Q: A leucine on one of the target's strands sits amid polar neighbours, with an acidic loop nearby. The target is a phage tail protein from Amylibacter kogurei, and the binder is a nanobody.

Target sequence: MDAAQLTRKLVLETPVRIGDGAGGFTQTWQALGALWAHVSAKGVSERAHAGGTLSTLRHEITVRNAPIGDDQRPKPEQRFVEGTRIFIIETVAEADAFGRFLTCVAREEGLT

Starting nanobody: EVQLVESGGGLVQAGGSLRLSCVASGITISSRIMAWYRQPPGNERDWVATINRYNALYADSVKGRFTVSRDNAKNTLYLQMNSLEPEDTATYYCWDHRSSIWGQGTLVTVSS

The two are predicted to dock like this:
Amino acid sequence: MDAAQLTRKLVLETPVRIGDGAGGFTQTWQALGALWAHVSAKGVSERAHAGGTLSTLRHEITVRNAPIGDDQRPKPEQRFVEGTRIFIIETVAEADAFGRFLTCVAREEGLT
Amino acid sequence: EVQLVESGGGLVQAGGSLRLSCVASGITISSRIMAWYRQPPGNERDWVATINRYNALYADSVKGRFTVSRDNAKNTLYLQMNSLEPEDTATYYCWDHRSSIWGQGTLVTVSS
């Protein structure tokens, strides 16, 4: 991976719980920051659930590494947003032997 | 204990400007991810702007009109609101990502 390949701008968002005034919570998404990324399709996978089979498109999304504890380091359950496209982060791992990049596997929301 | 105190809200006519302040205690705000939210009367609390170590991000509805900034010496987050419209009427809240603490809010009313 070469840093010049990080050509797509994605917004990292984290879920935020807000009290609804009735003893429950609603969830909203808070933008944490923009990251330059490389996005490549990983493929479609299928998952059985009640009522049939769900197909999920997954992507490998590579960004520059940040230290563990950095507020802008991607985490599972966060998402990347590119316009109307939403990528829910499932895993985060170092992408290279020198630890310069992170690879996030993310499922694309809204594709069936 | 982390505390965030918003101020600077009030009544302003459409086309006017206001600057909101959020004074923090119990944390040092420099380089932290912080955000402004707003809650219009009778509606859910919506994200407005985020400031992080490097830059700021804005909801589409406020881009070009609002600017988030901080003064590290005063430990204060600002929201400069220009070209105000009646739909900007809301209670505005400051948020610190790391601590998950909200301020109490400051009311902005924009008259037509």

How do they meet?

A: All the structures and outcomes here come from computation, and none from measurement. Numbering runs sequentially along each chain, not by an antibody scheme.

That leucine is target L32. Binder I33 in CDR1, T50 in CDR2 and H97 in CDR3 lie against it, and binder N52 hydrogen-bonds to its backbone. In the target's loop, D71 forms a salt bridge with binder R98. The nanobody's framework also takes part, with Y37 on target Q30, W47 on target A31, and R45 and W102 on target I18.

Q: What does H97Y do in CDR3?

A: This mutant is predicted to bind more tightly and becomes the working design. Histidine rests against target T14, L32 and D71. Tyrosine keeps those contacts and adds a hydrogen bond to target Q78, plausibly because its hydroxyl reaches farther. Elsewhere, the backbone of binder I33 gains a hydrogen bond to target D71, while binder T50 and N52 lose some packing.

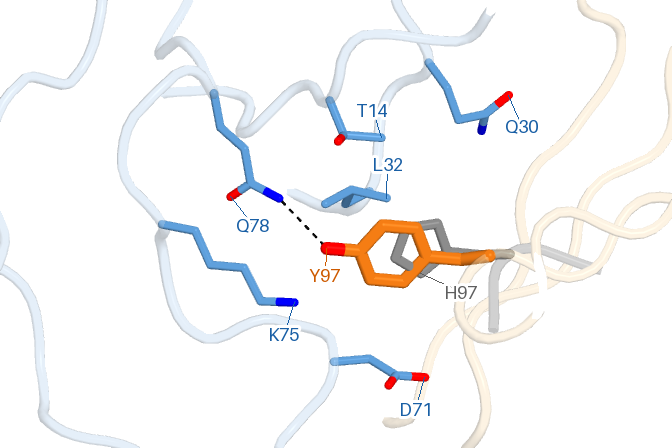
H97Y beside target T14, Q30, L32, D71, K75 and Q78, with the old side chain gray, the new one orange and the target's residues blue. Here and below, any dashes link polar atoms that lie close in one sampled model; only those that persist from model to model count as bonds in the text.

Q: And Y97N at the same position?

A: It ranks far worse, so tyrosine stays. Asparagine retains only the contact with target L32, giving up T14, D71 and the bond to Q78. Binder Y54 also leaves target Q72. A small amide can form hydrogen bonds, but it seems too short to span this surface.

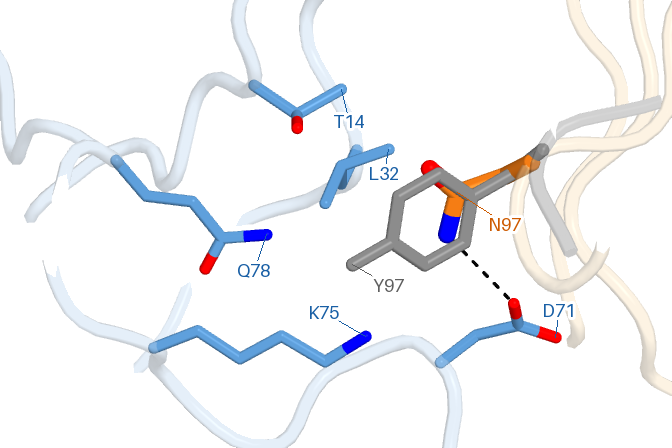
Y97N with target T14, L32, D71, K75 and Q78.

Q: What about N52Y/R53M/Y97N/R98E, across CDR2 and CDR3?

A: The model finds this mutant far less likely to bind, and it is dropped. It cannot be placed reliably on the target, so its contacts are unknown. In the working design, binder N52 bonds to target Q72 and the L32 backbone, R53 grazes target D70, and R98 pairs with target D71. Glutamate at 98 could repel that aspartate, but Y97N is already costly alone, and the blame cannot be divided.

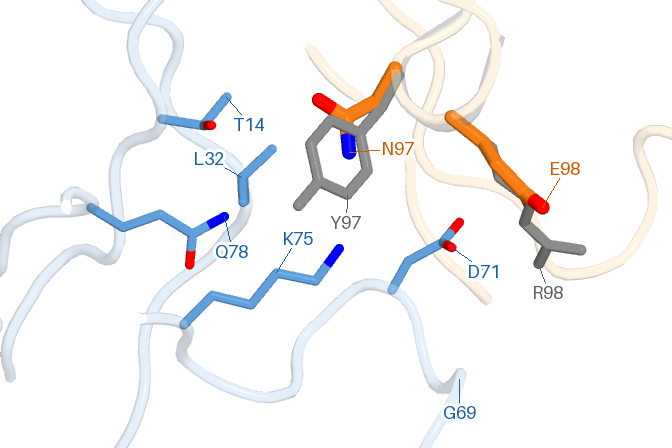
Y97N and R98E laid onto the working design's pose, near target T14, L32, G69, D71, K75 and Q78.

Q: How does A35L in CDR1 fare?

A: It is expected to hurt, and alanine is kept. The alanine only brushes target Q30, whereas leucine presses against it. Binder I33 gains contact with target Q72 and binder T50 with target L32, but the I33 backbone bond to target D71 disappears. The extra bulk may nudge the binder out of its seat, so added contact need not mean a better fit.

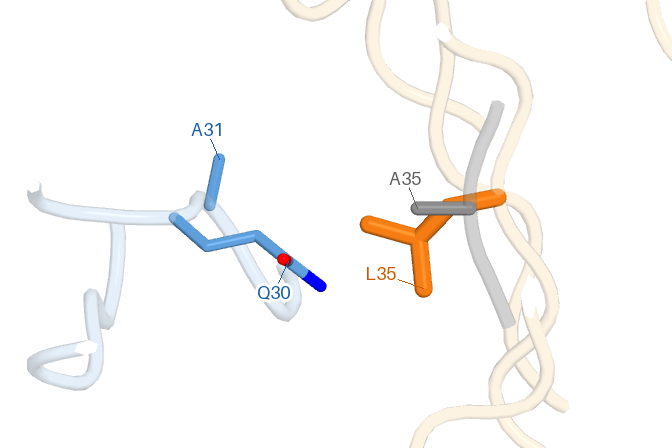
A35L next to target Q30 and A31.

Q: What if Y97F removes just the hydroxyl?

A: The mutant is expected to be a weaker binder, so the working design stands. Phenylalanine still covers target T14, L32 and D71, but cannot hydrogen-bond to Q78. Binder I33 and T50 pick up some packing without making up the difference. This suggests that a polar group on the ring is useful among these polar target residues.

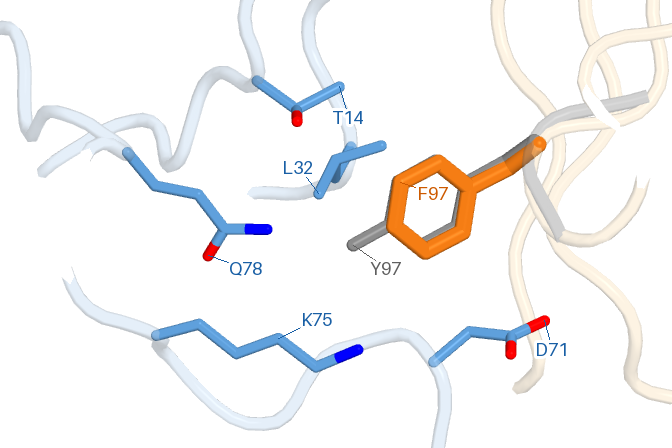
Y97F among target T14, L32, D71, K75 and Q78.

Q: What comes of T50W in CDR2?

A: It is predicted to bind more weakly and is set aside. Threonine hydrogen-bonds to target Q30 and to the backbone of target A31. Tryptophan trades those bonds for nonpolar contact with A31 and L32, while binder Y37 loses target Q30 and binder Y54 loses target Q72. A small hydroxyl probably suits this exposed backbone better than a large ring that displaces its neighbours.

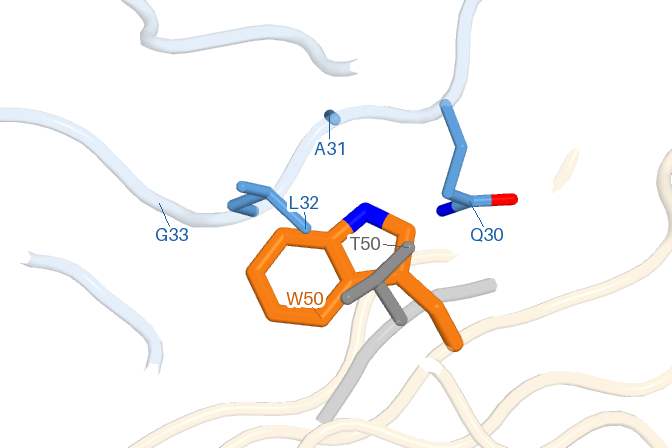
T50W along target Q30, A31, L32 and G33.

Q: And R32M in the binder's CDR1?

A: This ranks worse, so arginine remains. It only skims target D71, and methionine makes no lasting contact at all. The binder's I33 backbone bond to D71 goes too, although binder T50 settles against target A31 and L32. A positive charge may help near the acidic loop even without a salt bridge.

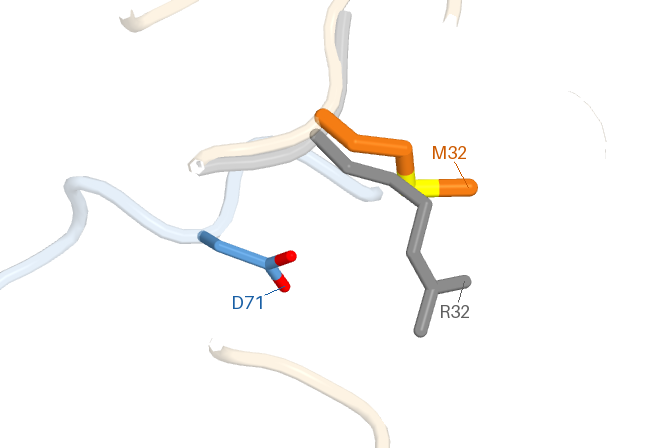
R32M and target D71.

Q: What happens with N52E in CDR2?

A: By the model, it is less likely to bind, and it is not kept. Asparagine bonds to target Q72 and the L32 backbone, while glutamate merely brushes L32, G33 and Q72. Binder T50 also loses its bond to the target A31 backbone, and binder Y54 loses Q72. Glutamate is longer and cannot donate a hydrogen bond, which may explain the poor match.

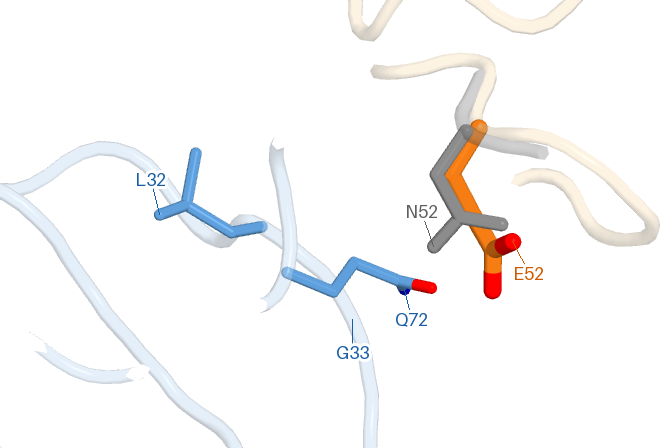
N52E facing target L32, G33 and Q72.

Q: How about Y97L?

A: Leucine is expected to hurt, and tyrosine stays. The new side chain reaches target L32 and D71 but misses T14 and Q78. Binder N52 and R98 gain packing on the target's loop, while the I33 backbone bond to D71 is lost. Hydrophobic bulk alone apparently cannot replace a flat ring bearing a polar group.

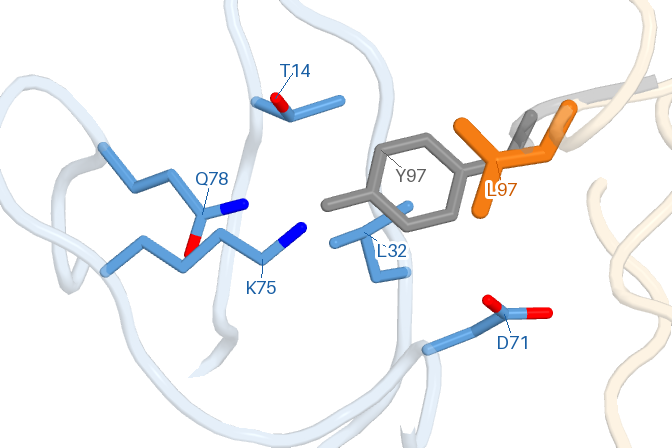
Y97L with target T14, L32, D71, K75 and Q78.

Q: What does A35Q/L57V/Y97W/R98I do?

A: It is expected to be a far weaker binder and is discarded. No dependable binding arrangement emerges. The substitutions enlarge binder 35 beside target Q30, shorten binder 57 where it meets target A31 and G33, put a bigger ring at 97, and remove the charge that pairs with target D71. Any of these could contribute.

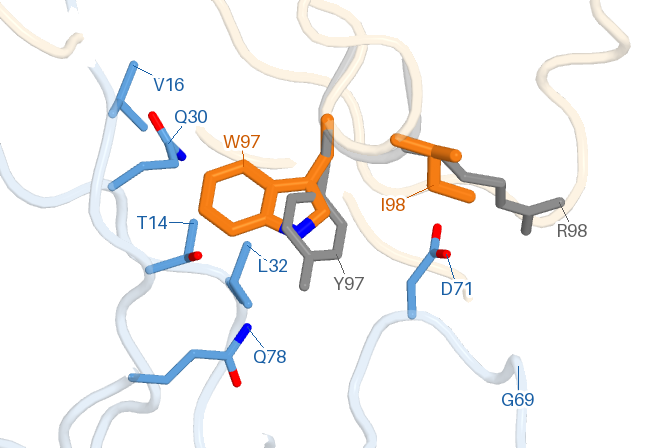
Y97W and R98I laid onto the working design's pose, near target T14, V16, Q30, L32, G69, D71 and Q78.

Q: What about R53M alone, in CDR2?

A: It ranks about the same, and the working design keeps arginine. Both side chains make only glancing contact with target D70, so this arginine's charge seems to contribute little.

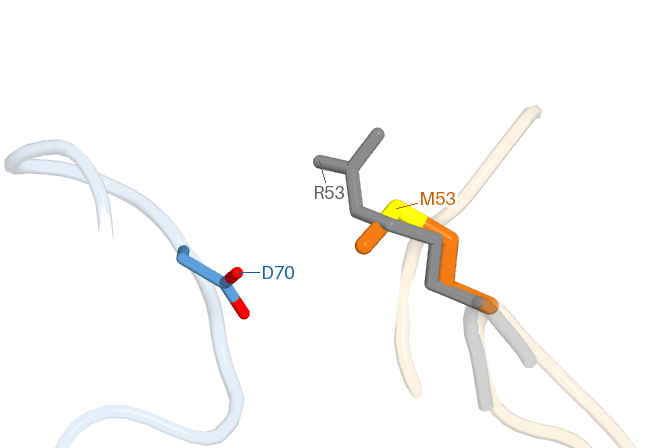
R53M near target D70.

Q: And S31G in CDR1?

A: Predicted binding is essentially unchanged, so serine is retained. It just grazes target D71, and glycine has no persistent contact. Target Q72 gains binder I33 as a neighbour and loses binder Y54. Position 31 appears peripheral.

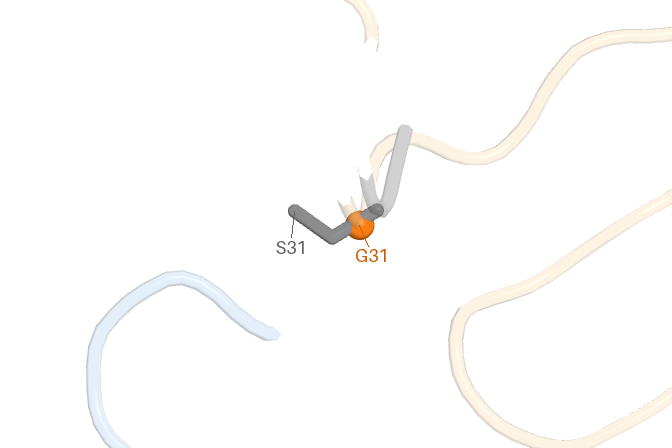
S31G, with no target residue close enough to be drawn.

Q: How does R32N/T50Q/N52Y/Y97Q come out?

A: It ranks far worse and is not carried forward. The nanobody adopts a different pose. Binder Q50 bonds to target T28 and Q30, and binder Y52 lies on target Q30 and L32, but the original residues' bonds to the target backbone are gone. Binder Q97 only brushes target P15 and V16, and binder N32 holds no contact. Altering several anchors together may dislodge the binder, though no single cause is isolated.

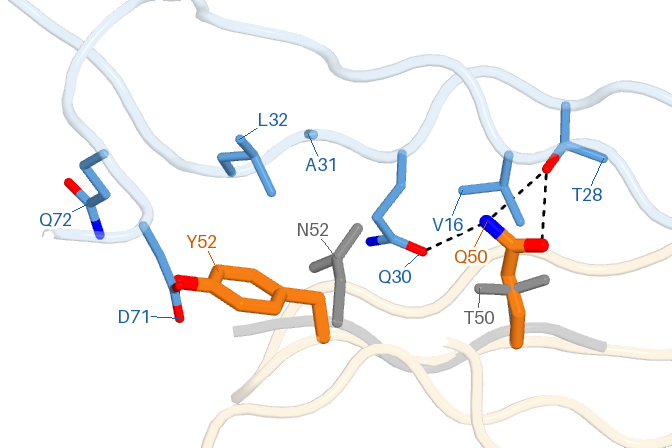
N52Y and T50Q, with the old binder laid onto the new pose, near target V16, T28, Q30, A31, L32, D71 and Q72.

Q: What about T28S/R53K/N55D/W95K, spread over the CDRs?

A: This mutant is predicted to bind more tightly, and all four substitutions enter the working design. Binder K53 forms a salt bridge with target D70, which arginine only grazed. Binder W95 rested on target V16 and Q30, whereas K95 just skims Q30. Binder positions 28 and 55 make no regular contact before or after.

Elsewhere, binder A35 and W47 close on target Q30, and binder D46 bonds to target T28. The bonds from the binder's I33 backbone to target D71 and from binder T50 to target Q30 are lost. The salt bridge may help, as may room freed by the tryptophan, but neither substitution is tested alone.

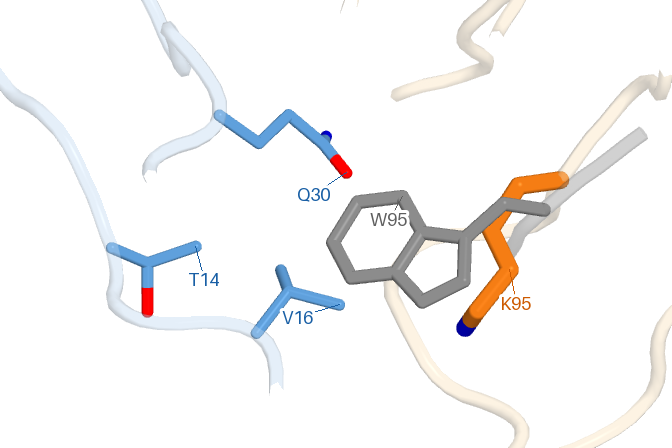
W95K beside target T14, V16 and Q30.

Q: What does I33A in CDR1 do from there?

A: It is expected to hurt, so isoleucine stays. Isoleucine touches target L32 and D71, while alanine keeps D71, bonding to it through the backbone, and loses L32. Binder Y97 and R98 gain hydrogen bonds to the target's loop, and binder L57 reaches target A34. However, binder E44, D46 and N52 lose contacts with target T26, T28 and Q72, respectively. The new bonds apparently do not compensate for these losses and the reduced cover over L32.

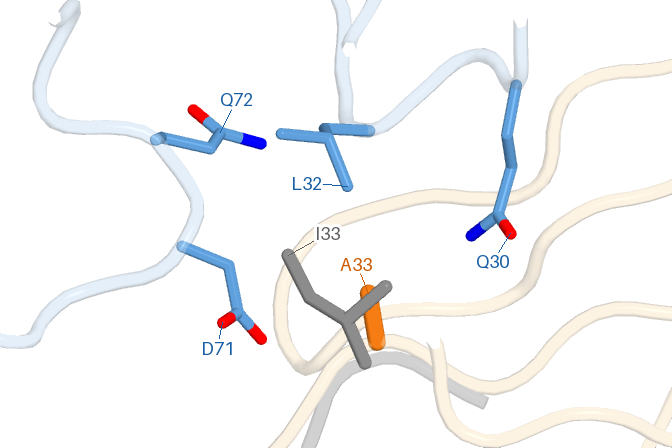
I33A with target Q30, L32, D71 and Q72.

Q: And Y97H, restoring the starting residue?

A: The model finds it about as likely to bind, and tyrosine is kept. Histidine holds target L32 and D71 but loses T14 and the bond to Q78. The contacts do not explain why tyrosine's earlier advantage fades. That bond is evidently dispensable in this background, where either polar ring seems to serve.

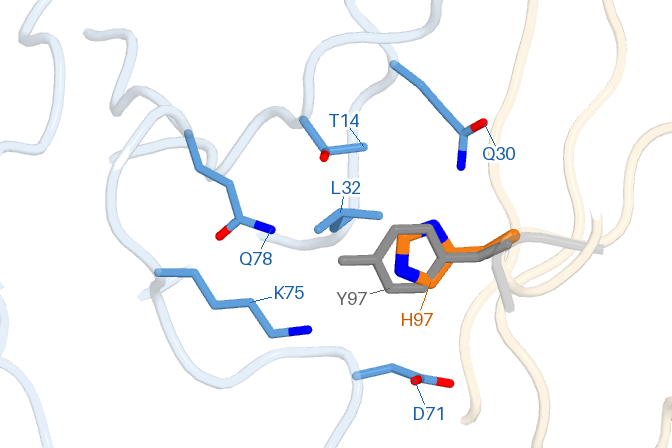
Y97H among target T14, Q30, L32, D71, K75 and Q78.

Q: Which design is best overall?

A: The one carrying T28S/R53K/N55D/W95K/H97Y. It ranks far better than the start, and its interface is predicted with confidence.

Final nanobody: EVQLVESGGGLVQAGGSLRLSCVASGISISSRIMAWYRQPPGNERDWVATINKYDALYADSVKGRFTVSRDNAKNTLYLQMNSLEPEDTATYYCKDYRSSIWGQGTLVTVSS

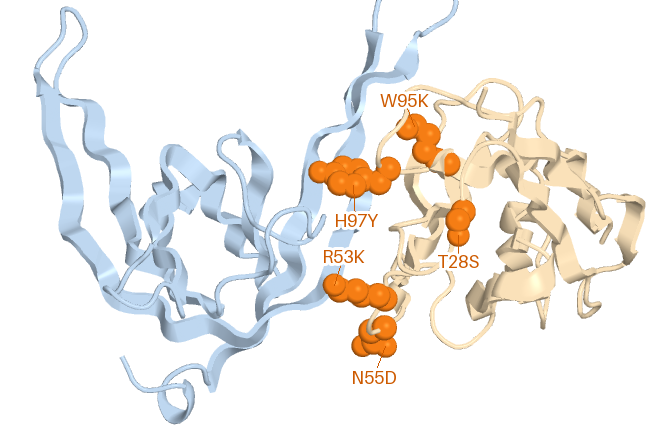
The whole final complex, with the target pale blue, the binder pale orange and the side chains that differ from the start as orange spheres.

Q: What does this target want from a binder?

A: The predictions favor covering target L32 with a hydrophobic side chain such as isoleucine at binder 33 and a polar ring at 97, tyrosine or, in the final background, histidine. They favor small polar residues along the target's exposed backbone, with binder T50 bonding to A31 and N52 to L32, and a small residue at 35 beside target Q30.

The best design also meets the acidic loop with positive charges, K53 at target D70 and R98 at target D71, and keeps R32 nearby, though only R32 is shown to matter by a single substitution. Its framework extends the interface, with Y37 and W47 at target Q30, E44 and D46 at target T26 and T28, and R45 and W102 at target I18.

The predictions argue against extra bulk at binder 35 or 50, glutamate at 52, alanine at 33, methionine at 32, a small or wholly nonpolar side chain at 97, and replacing several anchors at once.